# Substitutions in a nanobody against an Alphaproteobacterial antibiotic biosynthesis monooxygenase

The target is an antibiotic biosynthesis monooxygenase from Alphaproteobacteria, possibly one domain of the full protein.

Target sequence: MIARLWRGRATTQAERYYRHATATVFPELAKLRGHRGAWLLRREVDGQTEFLALTLWDSVDAIKAFAGEDISVAIVEPEGQTALSAYDDFAVHYEVAFTTP

Starting nanobody: QVKLEESGGGSVQTGGSLRLTCAASGRTSIINIMGWFRQAPGKEREFVSGIRWSGDSTGYADSVKGRFTISRDNAKNTVDLQMNSLKPEDTAIYYCAAGRSFLGGDEEDYYEYWGQGTQVTVSS

The structures and the binding outcomes below all come from a structure prediction model; none has been measured. Residues are numbered sequentially along each chain.

## 1. Serine 101 to alanine

This variant changes serine 101, in the nanobody's third binding loop (CDR3), to alanine. Computed binding goes down, and the starting design remains the incumbent. Alanine removes the hydroxyl group and leaves a small, nonpolar side chain. Neither the starting design nor the variant is placed reliably on the target, so there are no dependable contacts to explain the drop.

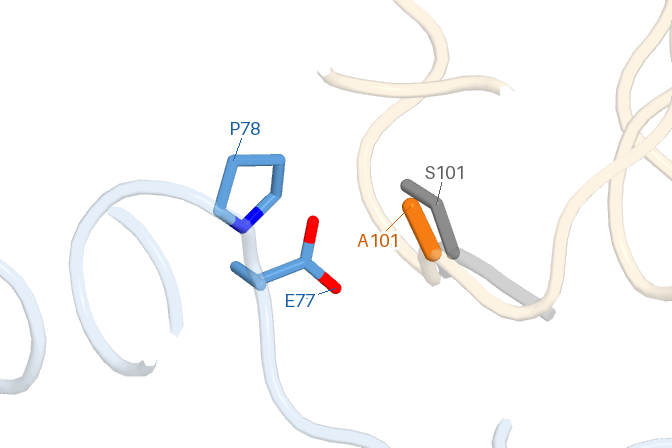
Close-up of serine 101 to alanine, with target residues Glu77 and Pro78; the old side chain is gray, the new one orange and the target blue. Here and below, any dashes link polar atoms that lie close in one sampled model; the text goes by what most predictions agree on, which may be fewer bonds.

## 2. Serine 101 to lysine

Here the same CDR3 serine becomes lysine, which is long, flexible and positively charged. The calculation disfavors it, and the incumbent stays. As before, the model settles on no trustworthy placement with either side chain. Whether the length or the charge is the problem can't be read from the contacts.

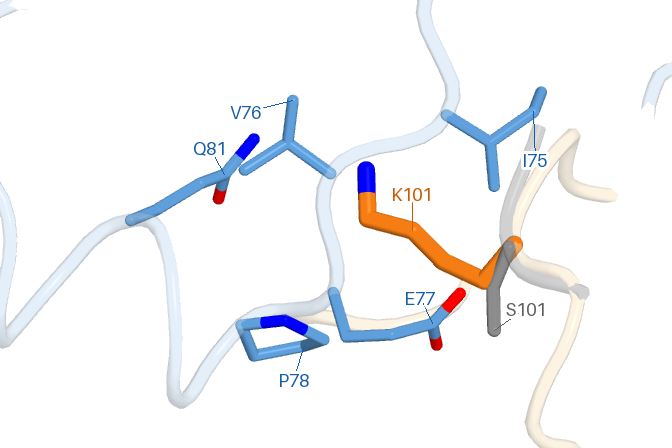
Close-up of serine 101 to lysine, with target residues Ile75, Val76, Glu77, Pro78 and Gln81.

## 3. Arginine 100 to serine, serine 101 to phenylalanine, phenylalanine 102 to tyrosine, tyrosine 110 to arginine

All four substitutions fall in CDR3 and are made together. Computed binding goes down relative to the incumbent, which is kept. The set moves a positive charge from position 100 to position 110, puts an aromatic ring at 101 and adds a hydroxyl to the ring at 102. With no reliable pose before or after, the loss can't be assigned to any one of them.

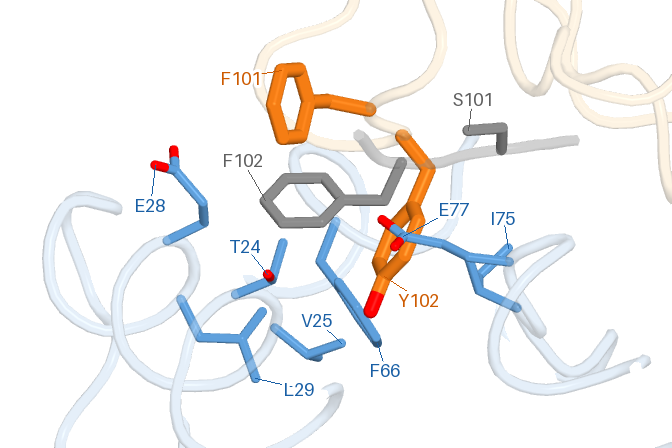
Close-up of serine 101 to phenylalanine and phenylalanine 102 to tyrosine, with target residues including Glu28, Leu29, Phe66 and Glu77.

## 4. Serine 101 to aspartate

Serine 101 is now replaced by aspartate, similar in size but negatively charged. This too is disfavored by the calculation, so the incumbent is unchanged. The predicted placement is still uncertain on both sides of the comparison, and the contacts offer no explanation.

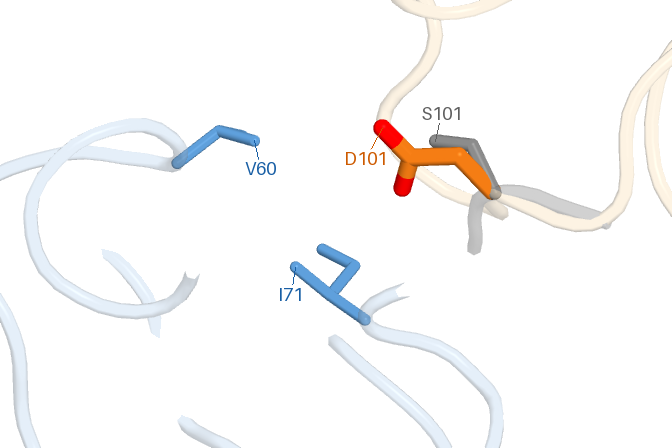
Close-up of serine 101 to aspartate, with the old binder laid onto the new pose and target residues Val60 and Ile71.

## 5. Aspartate 109 to arginine

This variant reverses the charge at position 109, near the far end of CDR3. Computed binding goes up, and the variant becomes the new incumbent. Aspartate 109 had no dependable contact, whereas Arg109 is modelled in a salt bridge with the target's Glu79. A likely reason is charge: aspartate would carry the same negative charge as Glu79, while arginine carries the opposite one.

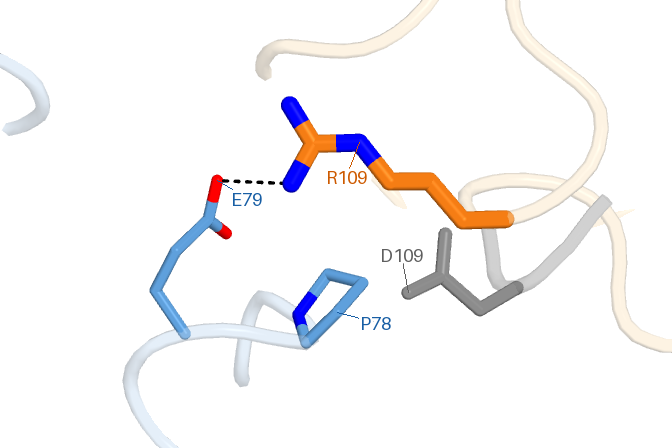
Close-up of aspartate 109 to arginine, with target residues Pro78 and Glu79.

## 6. Serine 29 to alanine

Serine 29 sits in the first binding loop (CDR1), and alanine strips away its hydroxyl. Computed binding is essentially unchanged, so the incumbent is retained. The serine only grazes the target's Glu69 and Asp70. In the variant, the backbone of Ala29 hydrogen-bonds to the backbone of Asp70, a contact that doesn't depend on the side chain. The hydroxyl probably contributes little here.

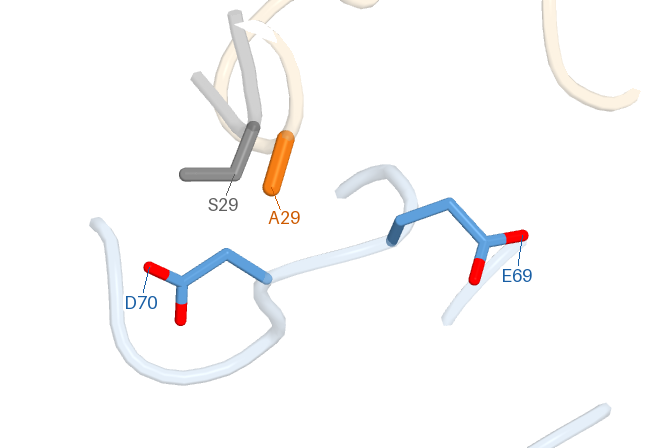
Close-up of serine 29 to alanine, with target residues Glu69 and Asp70.

## 7. Serine 101 to glycine, phenylalanine 102 to tyrosine, leucine 103 to isoleucine, arginine 109 to glycine

Four CDR3 positions change at once. Computed binding drops sharply, and the incumbent stays. In the incumbent, Ser101 hydrogen-bonds to the target's Glu77, and Phe102 lies against Glu28, Leu29, Leu32 and Phe66. Leu103 is in contact with Thr24, Val25, Glu28 and Glu77, and Arg109 pairs with Glu79. The backbones of residues 102 and 103 also hydrogen-bond to Glu77. The variant has no reliable pose, so none of this can be counted on. The two glycines remove side chains that made polar contacts, which may contribute, but the four effects can't be separated.

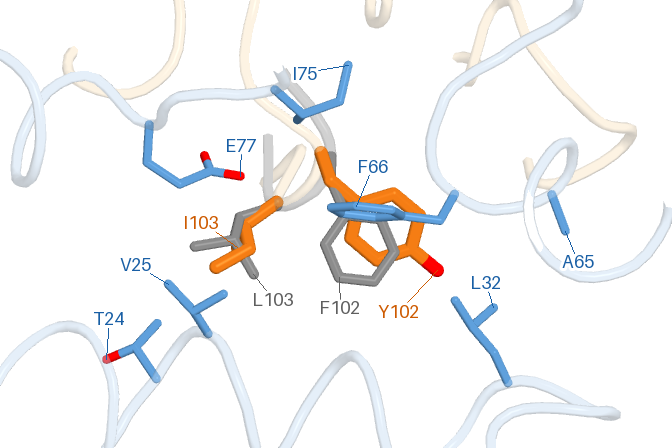
Close-up of phenylalanine 102 to tyrosine and leucine 103 to isoleucine, with target residues including Thr24, Val25, Phe66 and Glu77.

## 8. Serine 54 to threonine

Serine 54, in the second binding loop (CDR2), gains a methyl group as threonine. The calculation scarcely distinguishes the two, and the incumbent is kept. Both side chains lightly touch the target's Lys64 and Ala65 and do nothing more. A small addition at the edge of the contact area would be expected to matter little.

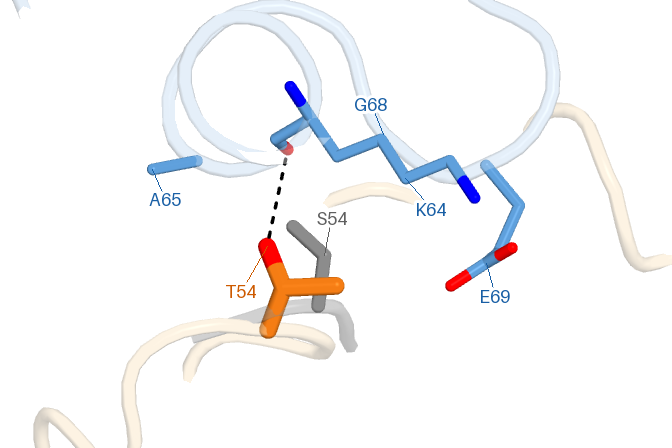
Close-up of serine 54 to threonine, with target residues Lys64, Ala65, Gly68 and Glu69.

## 9. Phenylalanine 102 to tryptophan

This single substitution in CDR3 exchanges one aromatic side chain for a larger one. It is strongly disfavored by the calculation, and the incumbent holds. Phe102 is nestled against the target's Glu28, Leu29, Leu32 and Phe66, and its backbone hydrogen-bonds to Glu77. With tryptophan, the model no longer finds a dependable placement. The added bulk may not fit, though without a reliable pose that stays an inference.

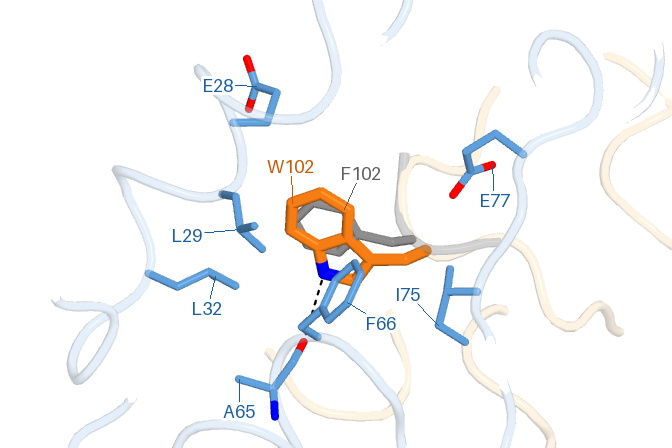
Close-up of phenylalanine 102 to tryptophan, with target residues including Glu28, Leu29, Leu32 and Phe66.

## 10. Asparagine 32 to leucine

In CDR1, polar asparagine 32 becomes greasy leucine. Computed binding goes up, making this the new incumbent. The asparagine side chain hydrogen-bonds to the backbone of the target's Phe66; Leu32 gives that up and rests against Ala67 and Ile75. Arg100, in CDR3, also gains side-chain hydrogen bonds to the backbones of Ala67, Asp70 and Val73. A nonpolar side chain plausibly suits the nonpolar Ala67 and Ile75 better than an amide does.

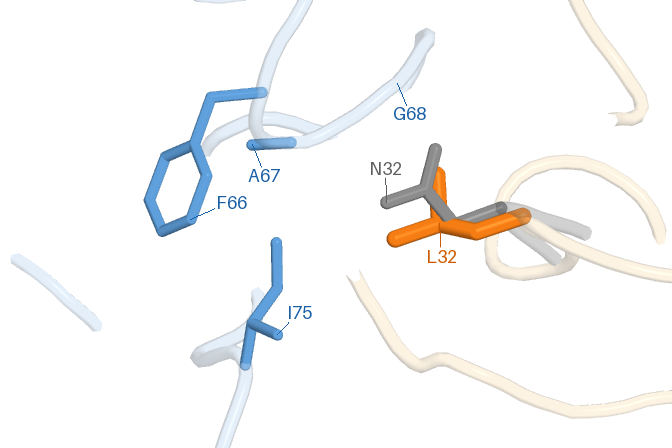
Close-up of asparagine 32 to leucine, with target residues Phe66, Ala67, Gly68 and Ile75.

## 11. Leucine 32 to asparagine, glycine 105 to glutamine, arginine 109 to aspartate, glutamate 112 to aspartate

This variant restores the starting residues at 32 and 109 and adds two further CDR3 substitutions. Computed binding falls steeply, leaving the incumbent in place. Before the change, the binder's Leu32 touches the target's Ala67 and Ile75, while Arg109 contacts Pro78 and pairs with Glu79. Gly105 has no lasting contact, and Glu112 just brushes Gln81. Afterward no pose is reliable. Losing the leucine and the arginine is a reasonable suspicion, but the group was tested only as a whole.

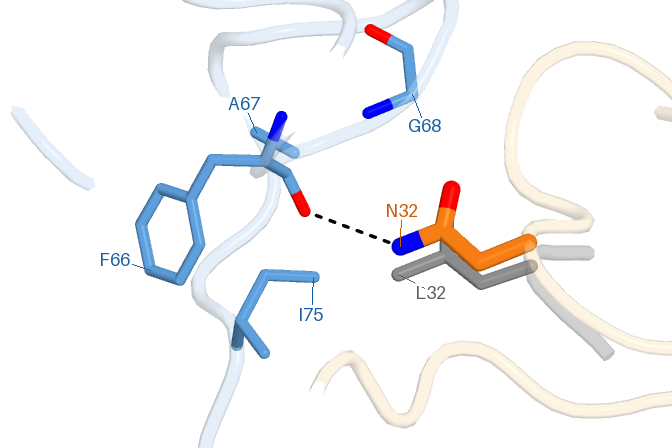
Close-up of leucine 32 to asparagine, with target residues Phe66, Ala67, Gly68 and Ile75.

## 12. Phenylalanine 102 to isoleucine

Phenylalanine 102 now gives way to isoleucine, which is nonpolar but smaller and not aromatic. The calculation disfavors it by a wide margin, so the incumbent remains. Ile102 still touches the target's Glu28, Leu29 and Phe66 and keeps the backbone hydrogen bond to Glu77, but it loses Leu32. Arg100 also loses its hydrogen bond to the backbone of Asp70 and its contact with Ile75. A new backbone hydrogen bond between Ser29 and Glu69 doesn't compensate. Isoleucine probably fills the space less well than the phenyl ring.

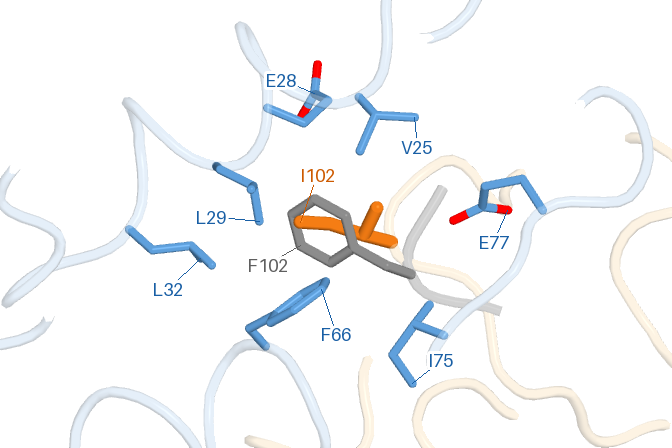
Close-up of phenylalanine 102 to isoleucine, with target residues including Glu28, Leu29, Leu32 and Phe66.

## 13. Serine 101 to valine

Back at position 101, valine replaces the hydroxyl with a branched nonpolar side chain. Computed binding goes down, and the incumbent stays. Ser101 hydrogen-bonds to the target's Glu77; Val101 instead leans on Glu77 and Pro78. Elsewhere, the binder's Arg27 gains a salt bridge with Asp70, yet the result is still worse. The likely cost is the hydrogen bond, which valine's side chain can't make.

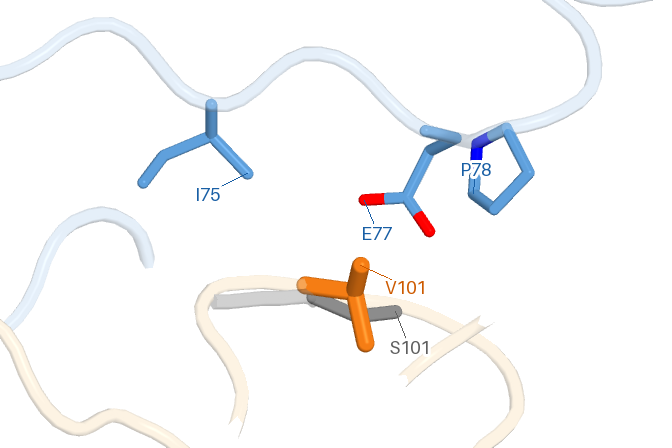
Close-up of serine 101 to valine, with target residues Ile75, Glu77 and Pro78.

## 14. Arginine 52 to lysine, serine 54 to alanine, glycine 55 to leucine, tyrosine 110 to proline

Three CDR2 substitutions are combined with one in CDR3. Computed binding goes up, and this variant takes over as the incumbent. The binder's Leu55 now sits against the target's Leu32, where glycine had no lasting contact. Ala54 only skims Leu32 and Ala65, and Lys52 makes no steady contact. Pro110 keeps tyrosine's contact with Pro78 but not its hydrogen bond to Glu79. Arg109 trades its salt bridge with Glu79 for hydrogen bonds to Thr82 and the backbone of Pro78. The nonpolar pairing at Leu55 may help, but the gain belongs to the set.

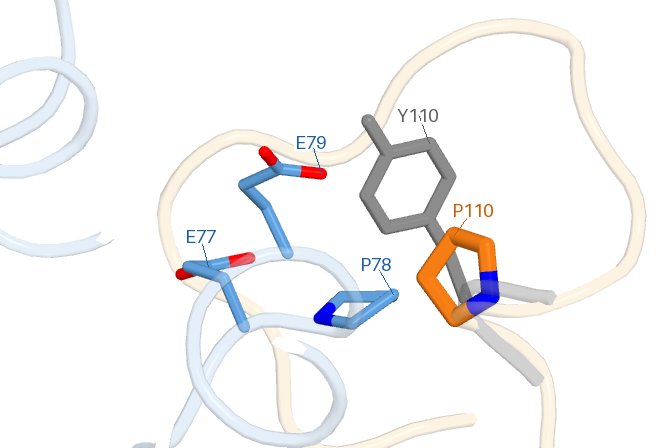
Close-up of tyrosine 110 to proline, with target residues Glu77, Pro78 and Glu79.

## 15. Arginine 100 to glutamate

This CDR3 substitution swaps a long positive side chain for a shorter negative one. Computed binding collapses relative to the incumbent, which is kept. Arg100 hydrogen-bonds to the backbones of the target's Ala67, Asp70, Val73 and Ala74, and lies along Val73 and Ile75. It also sits near Arg4, a like charge that might seem to invite glutamate. The variant has no reliable pose, however. Glutamate probably can't replace arginine's many contacts.

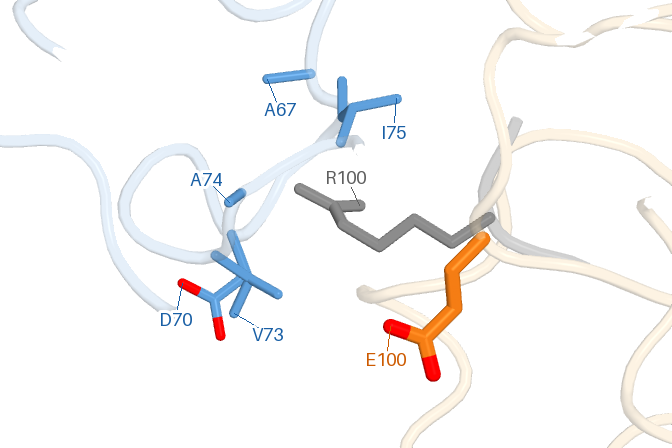
Close-up of arginine 100 to glutamate, with the variant laid onto the earlier design's pose and target residues Ala67, Asp70, Val73, Ala74 and Ile75.

## 16. Isoleucine 30 to methionine, leucine 32 to tyrosine, alanine 54 to phenylalanine, glycine 104 to histidine

Four substitutions spread across all three loops, three of them clearly adding bulk. The calculation strongly disfavors the combination, and the incumbent stands. In that design, the binder's Leu32 rests on the target's Ala67 and Ile75, while Ile30, Ala54 and Gly104 make only slight contact. The variant can't be placed with confidence. Crowding is a plausible cause, but no single substitution can be blamed.

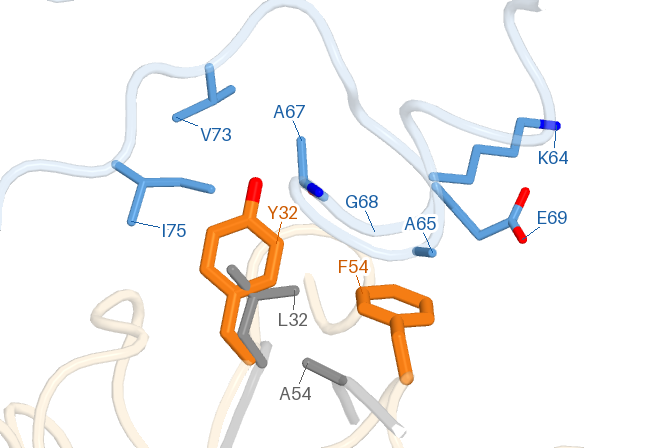
Close-up of leucine 32 to tyrosine and alanine 54 to phenylalanine, with the variant laid onto the earlier design's pose and target residues including Ala65, Ala67 and Ile75.

## 17. Serine 101 to tyrosine

Serine 101 becomes tyrosine, which is much larger but keeps a hydroxyl. Computed binding goes down by a large margin, so the incumbent is unchanged. Tyr101 gains plenty: contact with the target's Ile75, Val76, Glu77 and Pro78, and a hydrogen bond to Gln81. Lys52 also pairs with Glu28, and Ala54 and Leu55 reach Ala65 and Lys31. But the hydrogen bond from position 101 to Glu77 is gone, and the binder's Leu32 loses both Ala67 and Ile75. The larger side chain probably shifts the nanobody out of a better arrangement.

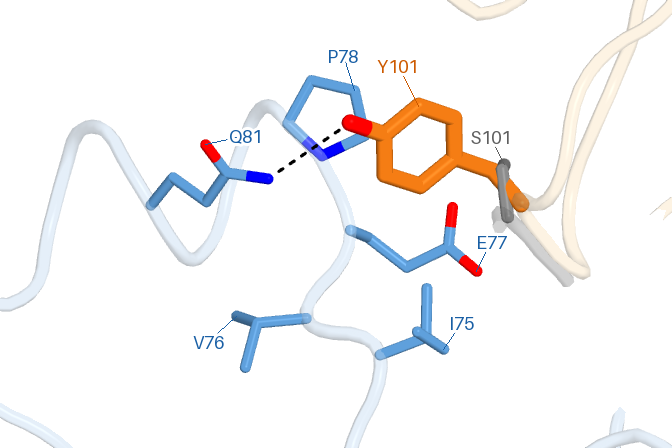
Close-up of serine 101 to tyrosine, with target residues Ile75, Val76, Glu77, Pro78 and Gln81.

## 18. Arginine 100 to glycine

Glycine at position 100 removes the arginine side chain altogether. The calculation disfavors this heavily, and the incumbent is retained. Arg100's hydrogen bonds to the backbones of the target's Ala67, Asp70, Val73 and Ala74 have no substitute, nor does its contact with Val73 and Ile75. No dependable pose remains. Because glycine brings no charge of its own, losing the arginine appears costly even without a negative replacement.

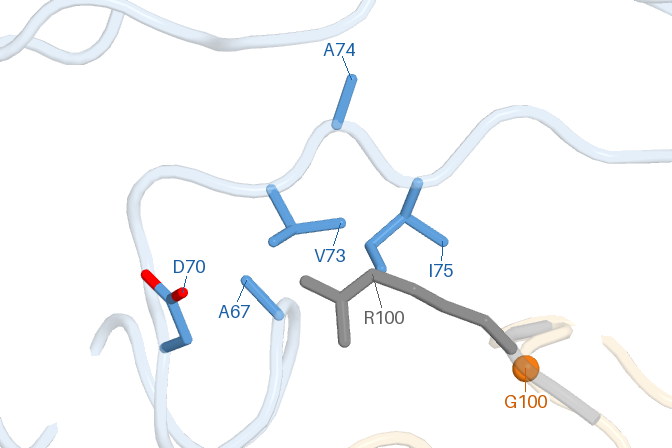
Close-up of arginine 100 to glycine, with target residues Ala67, Asp70, Val73, Ala74 and Ile75.

## The best design and what this target wants

The overall best is the variant from section 14, which also carries Arg109 and Leu32 from sections 5 and 10. Its computed binding is far better than the starting design's, and its predicted interface is confident.

Best design: QVKLEESGGGSVQTGGSLRLTCAASGRTSIILIMGWFRQAPGKEREFVSGIKWALDSTGYADSVKGRFTISRDNAKNTVDLQMNSLKPEDTAIYYCAAGRSFLGGDEERPYEYWGQGTQVTVSS

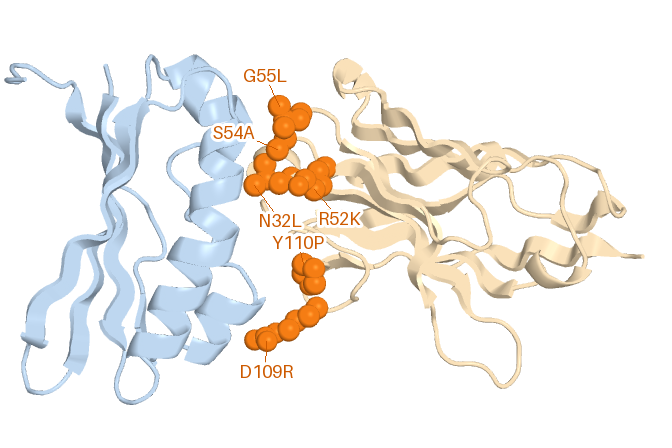
The whole final complex, with the target in pale blue, the binder in pale orange and the side chains that differ from the start as orange spheres.

The predictions favor an interface centered on CDR3. Position 100 wants arginine, whose side chain reaches several backbone groups and nonpolar residues of the target; glutamate and glycine both fail there. Position 101 wants a small side chain that can hydrogen-bond to Glu77. Serine outperforms alanine, valine, lysine, aspartate and tyrosine, although three of those were tried before the pose was reliable. Position 102 wants phenylalanine specifically, since both tryptophan and isoleucine cost a great deal. Leucine 103 is well packed, but it was changed only alongside other residues.

At position 109, arginine is favored over aspartate, next to a target surface that includes Glu79. In CDR1, leucine at 32 suits Ala67 and Ile75 better than asparagine does. Leucine 55 and proline 110 look useful, but they arrived together with two other substitutions, so their separate value is unknown. Positions 29 and 54 tolerate small changes.

What to avoid, on these predictions, is bulk at 101, any loss of the arginine at 100, and negative charge at 109. Counting contacts is also a poor guide: tyrosine 101 gains many and still does much worse, apparently because contacts elsewhere are lost.